# Minibinder edits against DinB

The target is the damage-inducible protein DinB from an Acidobacteriota bacterium.

Target sequence: MLFTKEGVIALHAWTHERLDTVFEHVRVLASPEFTQAISGFGQPSVRDQLAHILAAESGWIRRLKKLTSEKRELVSSRDLPALEAARKNVVSATQAYLRDLSELQLNTALETVPEEWVGPARSPAFILQHICTHAFHHKGQVAAMCRILGHPLPDTDLQR

Starting binder: MTFEQFMYEEKVYDILVSMAADGDYTLETLDELEEELEELYEKGKITKDQLKIFKEHVEELKNR

This is the structural model for those sequences.
């Protein structure tokens, strides 16, 4: 058993606390800057990065709950208040999912791991780890984008 | 759906998002993508529901 339930819940909460700082900071961007395409990023605007973080978490939780896929927007049309509202719903859904699991279920692989797979088991705990590290991965890109736009992001490292 | 099917969903969305953001596609490259999506479905790598959603995105790009 790699993770305690308390530990997984805490990491998810700490991740969204750092995203609180990001969402608050990006309010300083002018409207054209929020949606400005910046070369060299797979999610090309700050808006797209934030939308992607949320869509990825929601998508993984829906997969864990065995729900059907939802059609995504290819380019976000949500403004920042709508993304903030969406994030509250995404966080609530993840919290409810975690609340309803036993610690054994949290650490139980969902599928047989193929022989060629060298990573950890595909348990709900592993997927939550991915959700959080993925959020930090894209948060790092948002930090770079904000600096390029002239509005550097404050420190949002987990250890700060 | 399986973990593999969800991983293909993420990969396909990376492609579709890039196409939509950059406008860097032609009708030929969209037809090629659709053929690849059909092949993924035939091989069980994506579900019927995933194929339907992805084809809707391809059609939307064709009409931009």

All structures and binding effects here are a model's predictions, plausible estimates rather than measurements.

## Mutant 1: V17D

With V17D, predicted affinity rises. On the binder's first helix, Val17 only grazes target Leu74, whereas Asp17 forms a salt bridge with target Arg72 and hydrogen-bonds to the Val75 backbone. Binder Glu9, Glu10 and Tyr13 give up their polar bonds to Arg72, but a carboxylate that engages both charge and backbone apparently compensates. This mutant becomes the parent sequence.

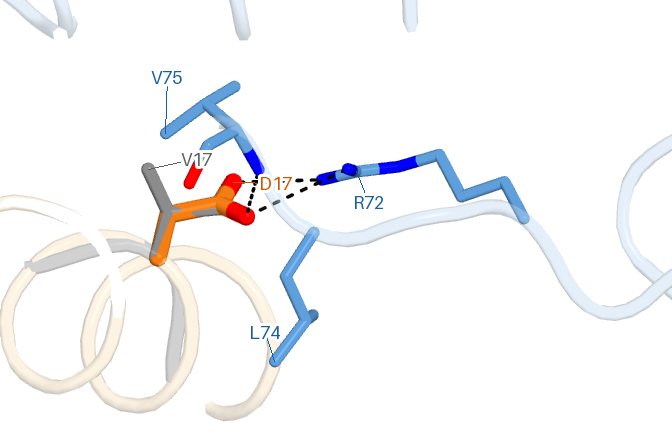
V17D beside target Arg72, Leu74 and Val75, with the old binder laid onto the new pose, the old side chain gray, the new one orange and target residues blue. The close-ups each come from a single predicted structure, whose polar contacts are dashed; the text follows the consensus of the predictions, so the two can differ.

## Mutant 2: D17F

D17F is disfavored by the calculation. The ring rests against target Arg72, Leu74 and Arg78 but cannot make aspartate's polar bonds, and binder Asp22 loses its salt bridge to Arg78. Although the earlier bonds to Arg72 return, this spot seems to prefer charge to bulk. Asp17 stays.

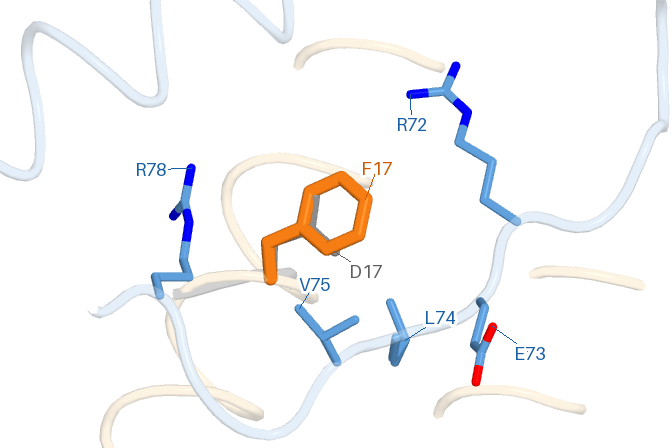
D17F with target Arg72, Leu74, Val75 and Arg78.

## Mutant 3: Y13M, A21G, H57V

Computed binding goes down sharply with Y13M, A21G and H57V, and no reliable pose emerges. In the parent sequence, Tyr13 and third-helix His57 sit against the target's Lys71–Leu74 loop, while Ala21 meets Ser77 and Arg78. Shrinking all three may undermine that surface, and glycine can loosen a helix. None is kept.

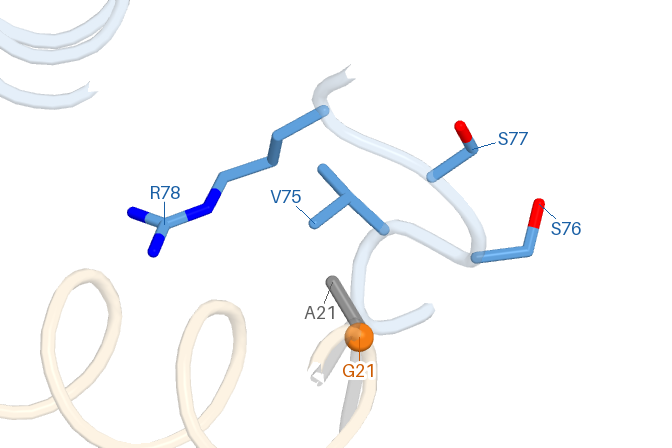
A21G laid onto the earlier pose, near target Ser77 and Arg78.

## Mutant 4: F3I, E9N, L61R

The predicted effect of F3I, E9N and L61R is strongly negative, so all are dropped. Binder Phe3 normally nestles among target Trp60, Arg63, Glu111, Arg122 and Ile127, while Glu9 and Leu61 offer little contact. Losing the ring is one possible cause, but the mutant has no trustworthy pose to inspect.

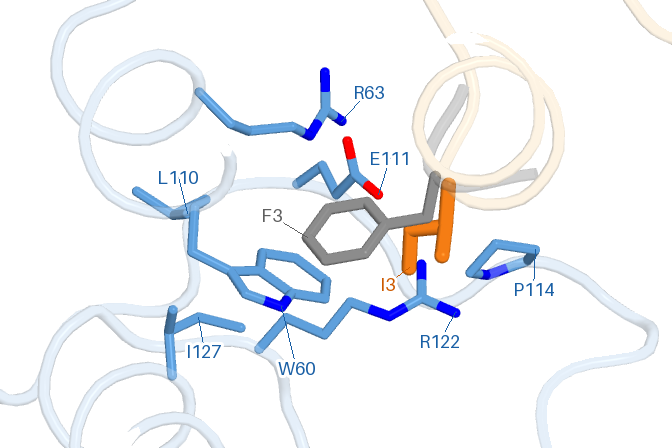
F3I laid onto the earlier pose, with target Trp60, Arg63, Glu111 and Arg122.

## Mutant 5: E10F, Y13F, D22P

Together, E10F, Y13F and D22P make predicted affinity fall steeply, leaving the binder's placement uncertain. A ring replaces Glu10 near target Ala55 and Gly59, Tyr13 loses its hydroxyl, and proline removes the carboxylate that paired with target Arg47 and Arg78. Proline may also distort the helix. The parent sequence stands.

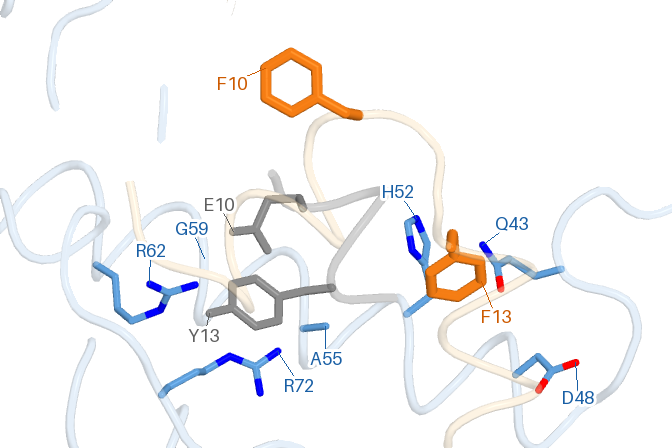
Y13F and E10F laid onto the earlier pose, with target Ala55, Gly59 and Arg72.

## Mutant 6: L61Y

L61Y alone is heavily disfavored by the calculation and is discarded. Leu61, on the binder's third helix, has no steady target contact here, so contacts do not explain why the model can no longer place the binder. Perhaps the larger ring disturbs the binder's own packing.

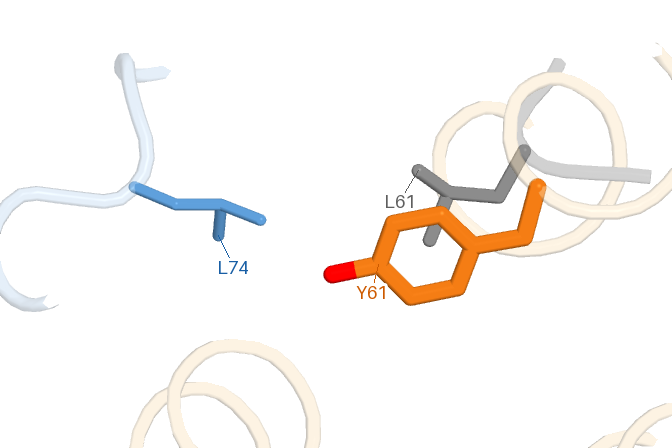
L61Y near target Leu74.

## Mutant 7: M7Y, E10G, E60R

For M7Y, E10G and E60R, computed binding goes far down. Tyr7 loses methionine's contact with target Trp60, and Gly10 only brushes target Arg63. Arg60 replaces the binder's salt-bridge partner for target Lys71 with a like charge. Each loss could contribute, and none of the edits is retained.

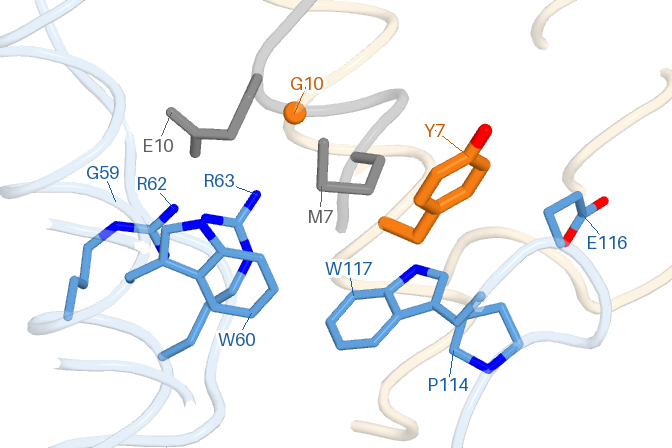
M7Y and E10G with target Gly59, Trp60 and Arg63.

## Mutant 8: F3Y, V12I, H57L

F3Y, V12I and H57L leave predicted affinity about level. Tyr3 keeps target Trp60 and meets Pro114 but loses phenylalanine's other neighbors, while Ile12 stays off the interface. Leu57 still lies against target Lys71 and Leu74. Histidine's hydrogen bond to the Arg72 backbone disappears as binder Tyr13 regains one, possibly an even trade. The parent sequence is unchanged.

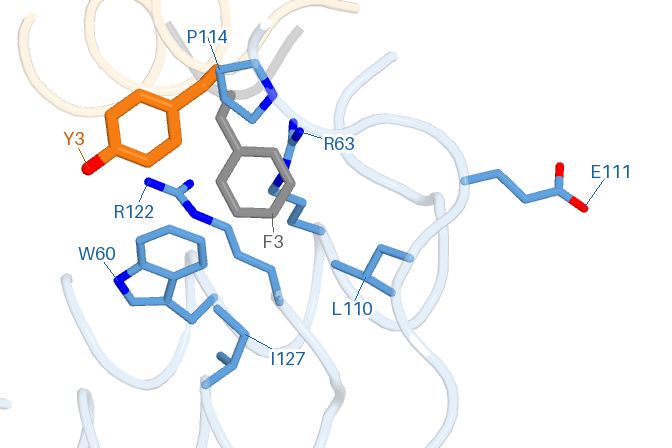
F3Y with target Trp60, Glu111, Pro114 and Arg122.

## Mutant 9: M1Y, F3R, H57Q

M1Y, F3R and H57Q have a large negative predicted effect, yield no convincing complex and are set aside. In the parent sequence, Met1 touches target Thr68 and His57 leans on the target loop. Arg3 would bring positive charge to Phe3's site near target Arg63 and Arg122, a plausible but unisolated problem.

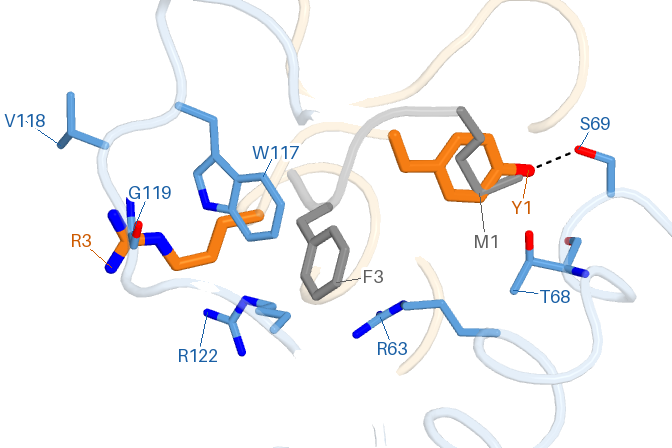
F3R and M1Y with target Arg63, Thr68 and Arg122.

## Mutant 10: E10W, A21N, D22I

Predicted affinity falls a long way with E10W, A21N and D22I. Trp10 gains packing against target Ala55 and Ala56, and Asn21 hydrogen-bonds to target Arg47 in place of alanine's contacts with Ser77 and Arg78. Ile22, however, forfeits the salt bridges to both arginines, which may outweigh those gains. The edits are not carried forward.

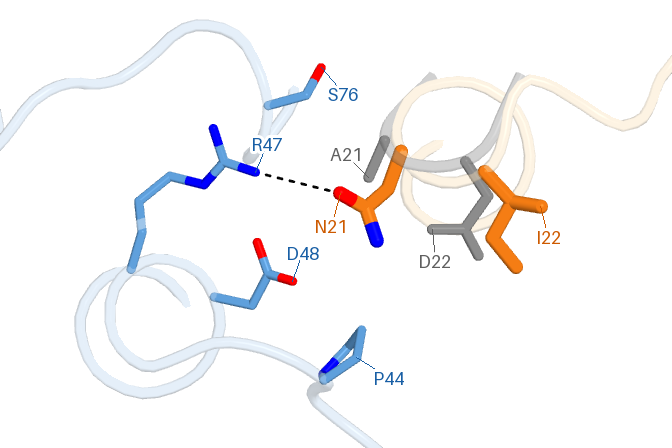
A21N and D22I near target Arg47 and Ser76, with the old binder laid onto the new pose.

## Mutant 11: E10Q, D14E, H57L

The calculation favors E10Q, D14E and H57L. Binder Asp14 scarcely reached target Gln43, but the longer Glu14 hydrogen-bonds to His52 and packs against Ala55. Gln10 settles onto target Gly59, and Leu57 repeats its behavior in mutant 8. The added reach at position 14 is an attractive explanation, though no edit is isolated. All three enter the parent sequence.

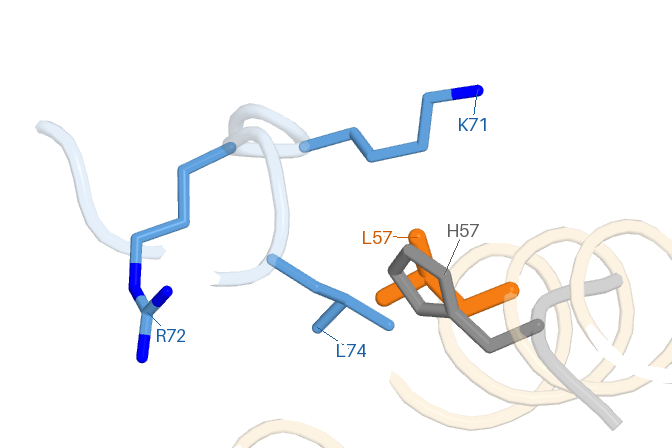
H57L with target Lys71, Arg72 and Leu74.

## Mutant 12: K11M, E14D, S18T

Under K11M, E14D and S18T, computed binding goes down. Binder position 11 remains off the interface, and Thr18 preserves serine's hydrogen bond to target Arg78. The clear change is that Asp14 loses target His52 and Ala55, supporting the idea that glutamate's length matters. The parent sequence remains.

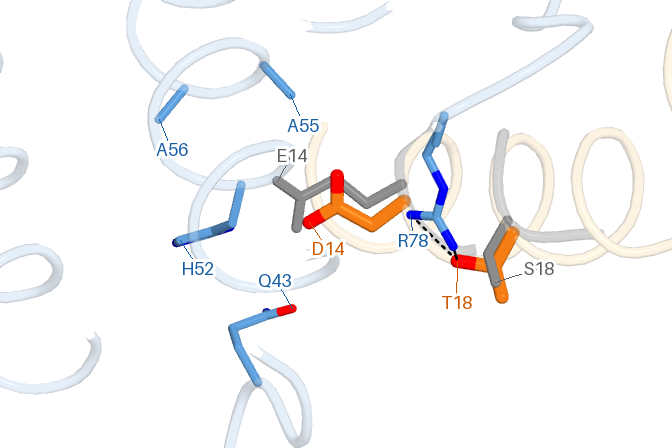
E14D and S18T with target His52, Ala55 and Arg78.

## Mutant 13: M7L, Q10I, L61M

M7L, Q10I and L61M are strongly disfavored by the calculation, with no dependable pose, and are abandoned. The original residues touch target Trp60, Gly59 and Leu74, respectively. Branched side chains at 7 and 10 might fit the target helix poorly, but the cause is unresolved.

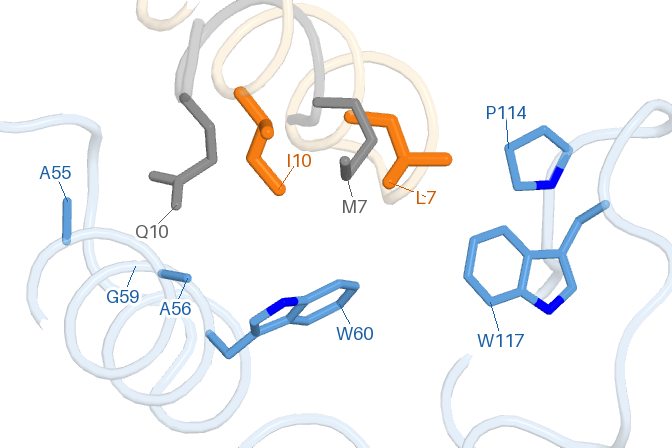
Q10I and M7L with target Ala55, Gly59 and Trp60.

## Mutant 14: E60D

The predicted effect of E60D is essentially neutral. The shorter acid on the binder's third helix still pairs with target Lys71, whose flexible side chain can presumably adjust. Charge seems to matter more than length here. Glu60 is retained.

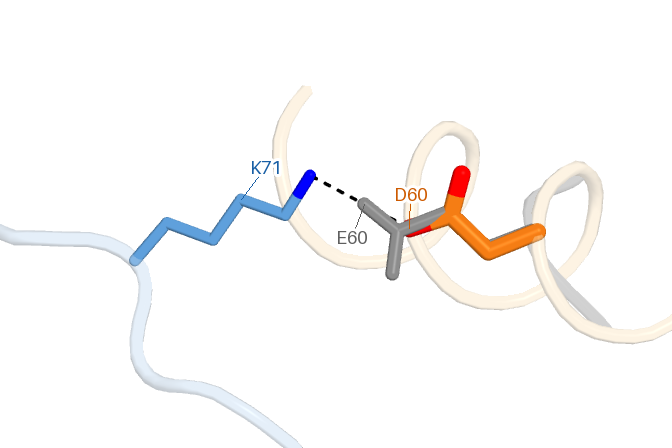
E60D with target Lys71.

## Mutant 15: S18A, E56D, K62R

With S18A, E56D and K62R, computed binding goes up. The contacts do not explain this: Ala18 loses the hydrogen bond to target Arg78, Asp56 loses the salt bridge to target Lys71, and position 62 stays clear of the target. Alanine may stabilize the binder's helix, but that is conjecture. This is the new parent sequence.

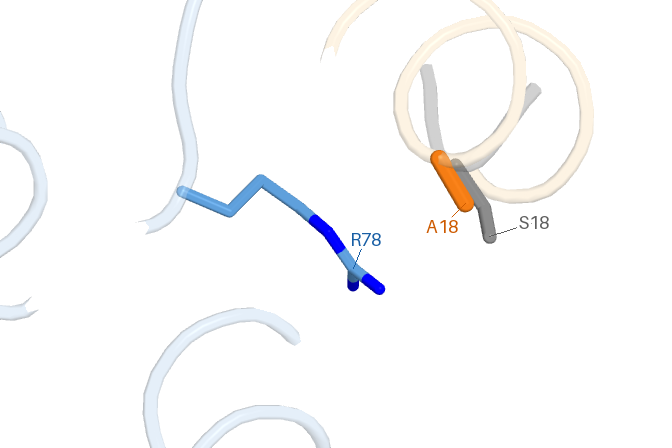
S18A with target Arg78.

## Mutant 16: F3Y, Q10L, D56V

F3Y, Q10L and D56V send predicted affinity sharply down. Tyr3 loses target Glu111, Leu10 leaves Gly59 and only skims Ala55 and Ala56, and Val56 packs against Lys71. Binder Tyr13 also loses its bond to the target's Arg72 backbone. Since F3Y was tolerated in mutant 8, suspicion leans toward the other edits. None is adopted.

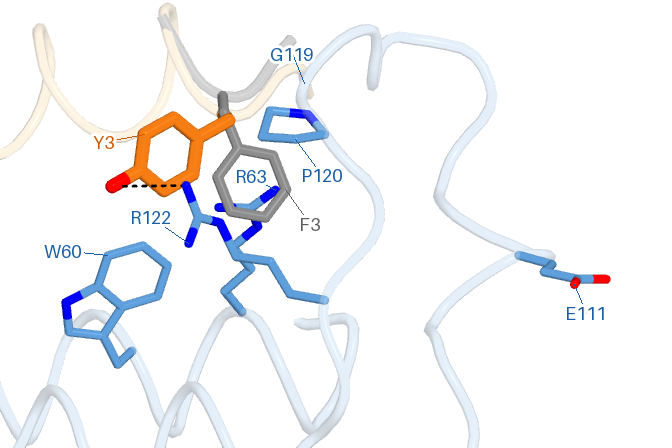
F3Y with target Trp60, Glu111 and Arg122.

## Mutant 17: L57F

The predicted effect of L57F is severely negative, and no credible pose remains. Both leucine and histidine fit against target Lys71 and Leu74, so the larger phenylalanine may crowd this loop or the binder's own helices. Leu57 stays.

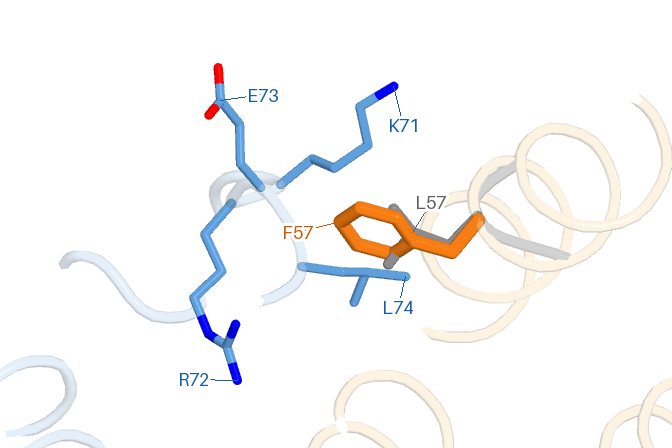
L57F laid onto the earlier pose, with target Lys71, Arg72 and Leu74.

## What the predictions favor

Mutant 15 is the best design overall, with a confidently modelled interface and far better predicted binding than the start. It carries E10Q, D14E, V17D, S18A, E56D, H57L and K62R.

Final binder: MTFEQFMYEQKVYEILDAMAADGDYTLETLDELEEELEELYEKGKITKDQLKIFKDLVEELRNR

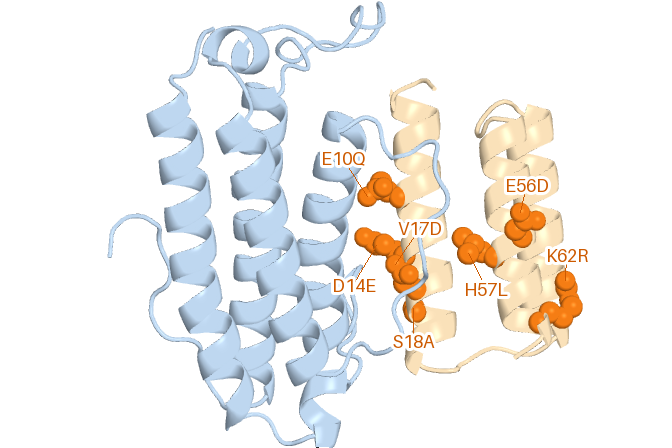
The final complex, with the target pale blue, the binder pale orange and side chains that differ from the start as orange spheres.

The predictions favor acids on the binder's first helix: Asp17 for target Arg72 and the Val75 backbone, a long Glu14 for His52, and Asp22 for Arg47 and Arg78. On the third helix, either acid at position 60 serves target Lys71.

Nonpolar packing completes the modelled interface. Binder Phe3, Phe6 and Met7 cover target Trp60, with Gln10 against neighboring Gly59. Binder Tyr13, Leu16, Ala20, Leu57 and Leu61 surround target Leu74.

The clearest things to avoid, each tested alone, are phenylalanine at 17 or 57 and tyrosine at 61. Evidence from combined edits also argues, less firmly, against losing the ring at 3, placing hydrophobic residues at 10, shortening Glu14, or removing the negative charge at 22 or 60.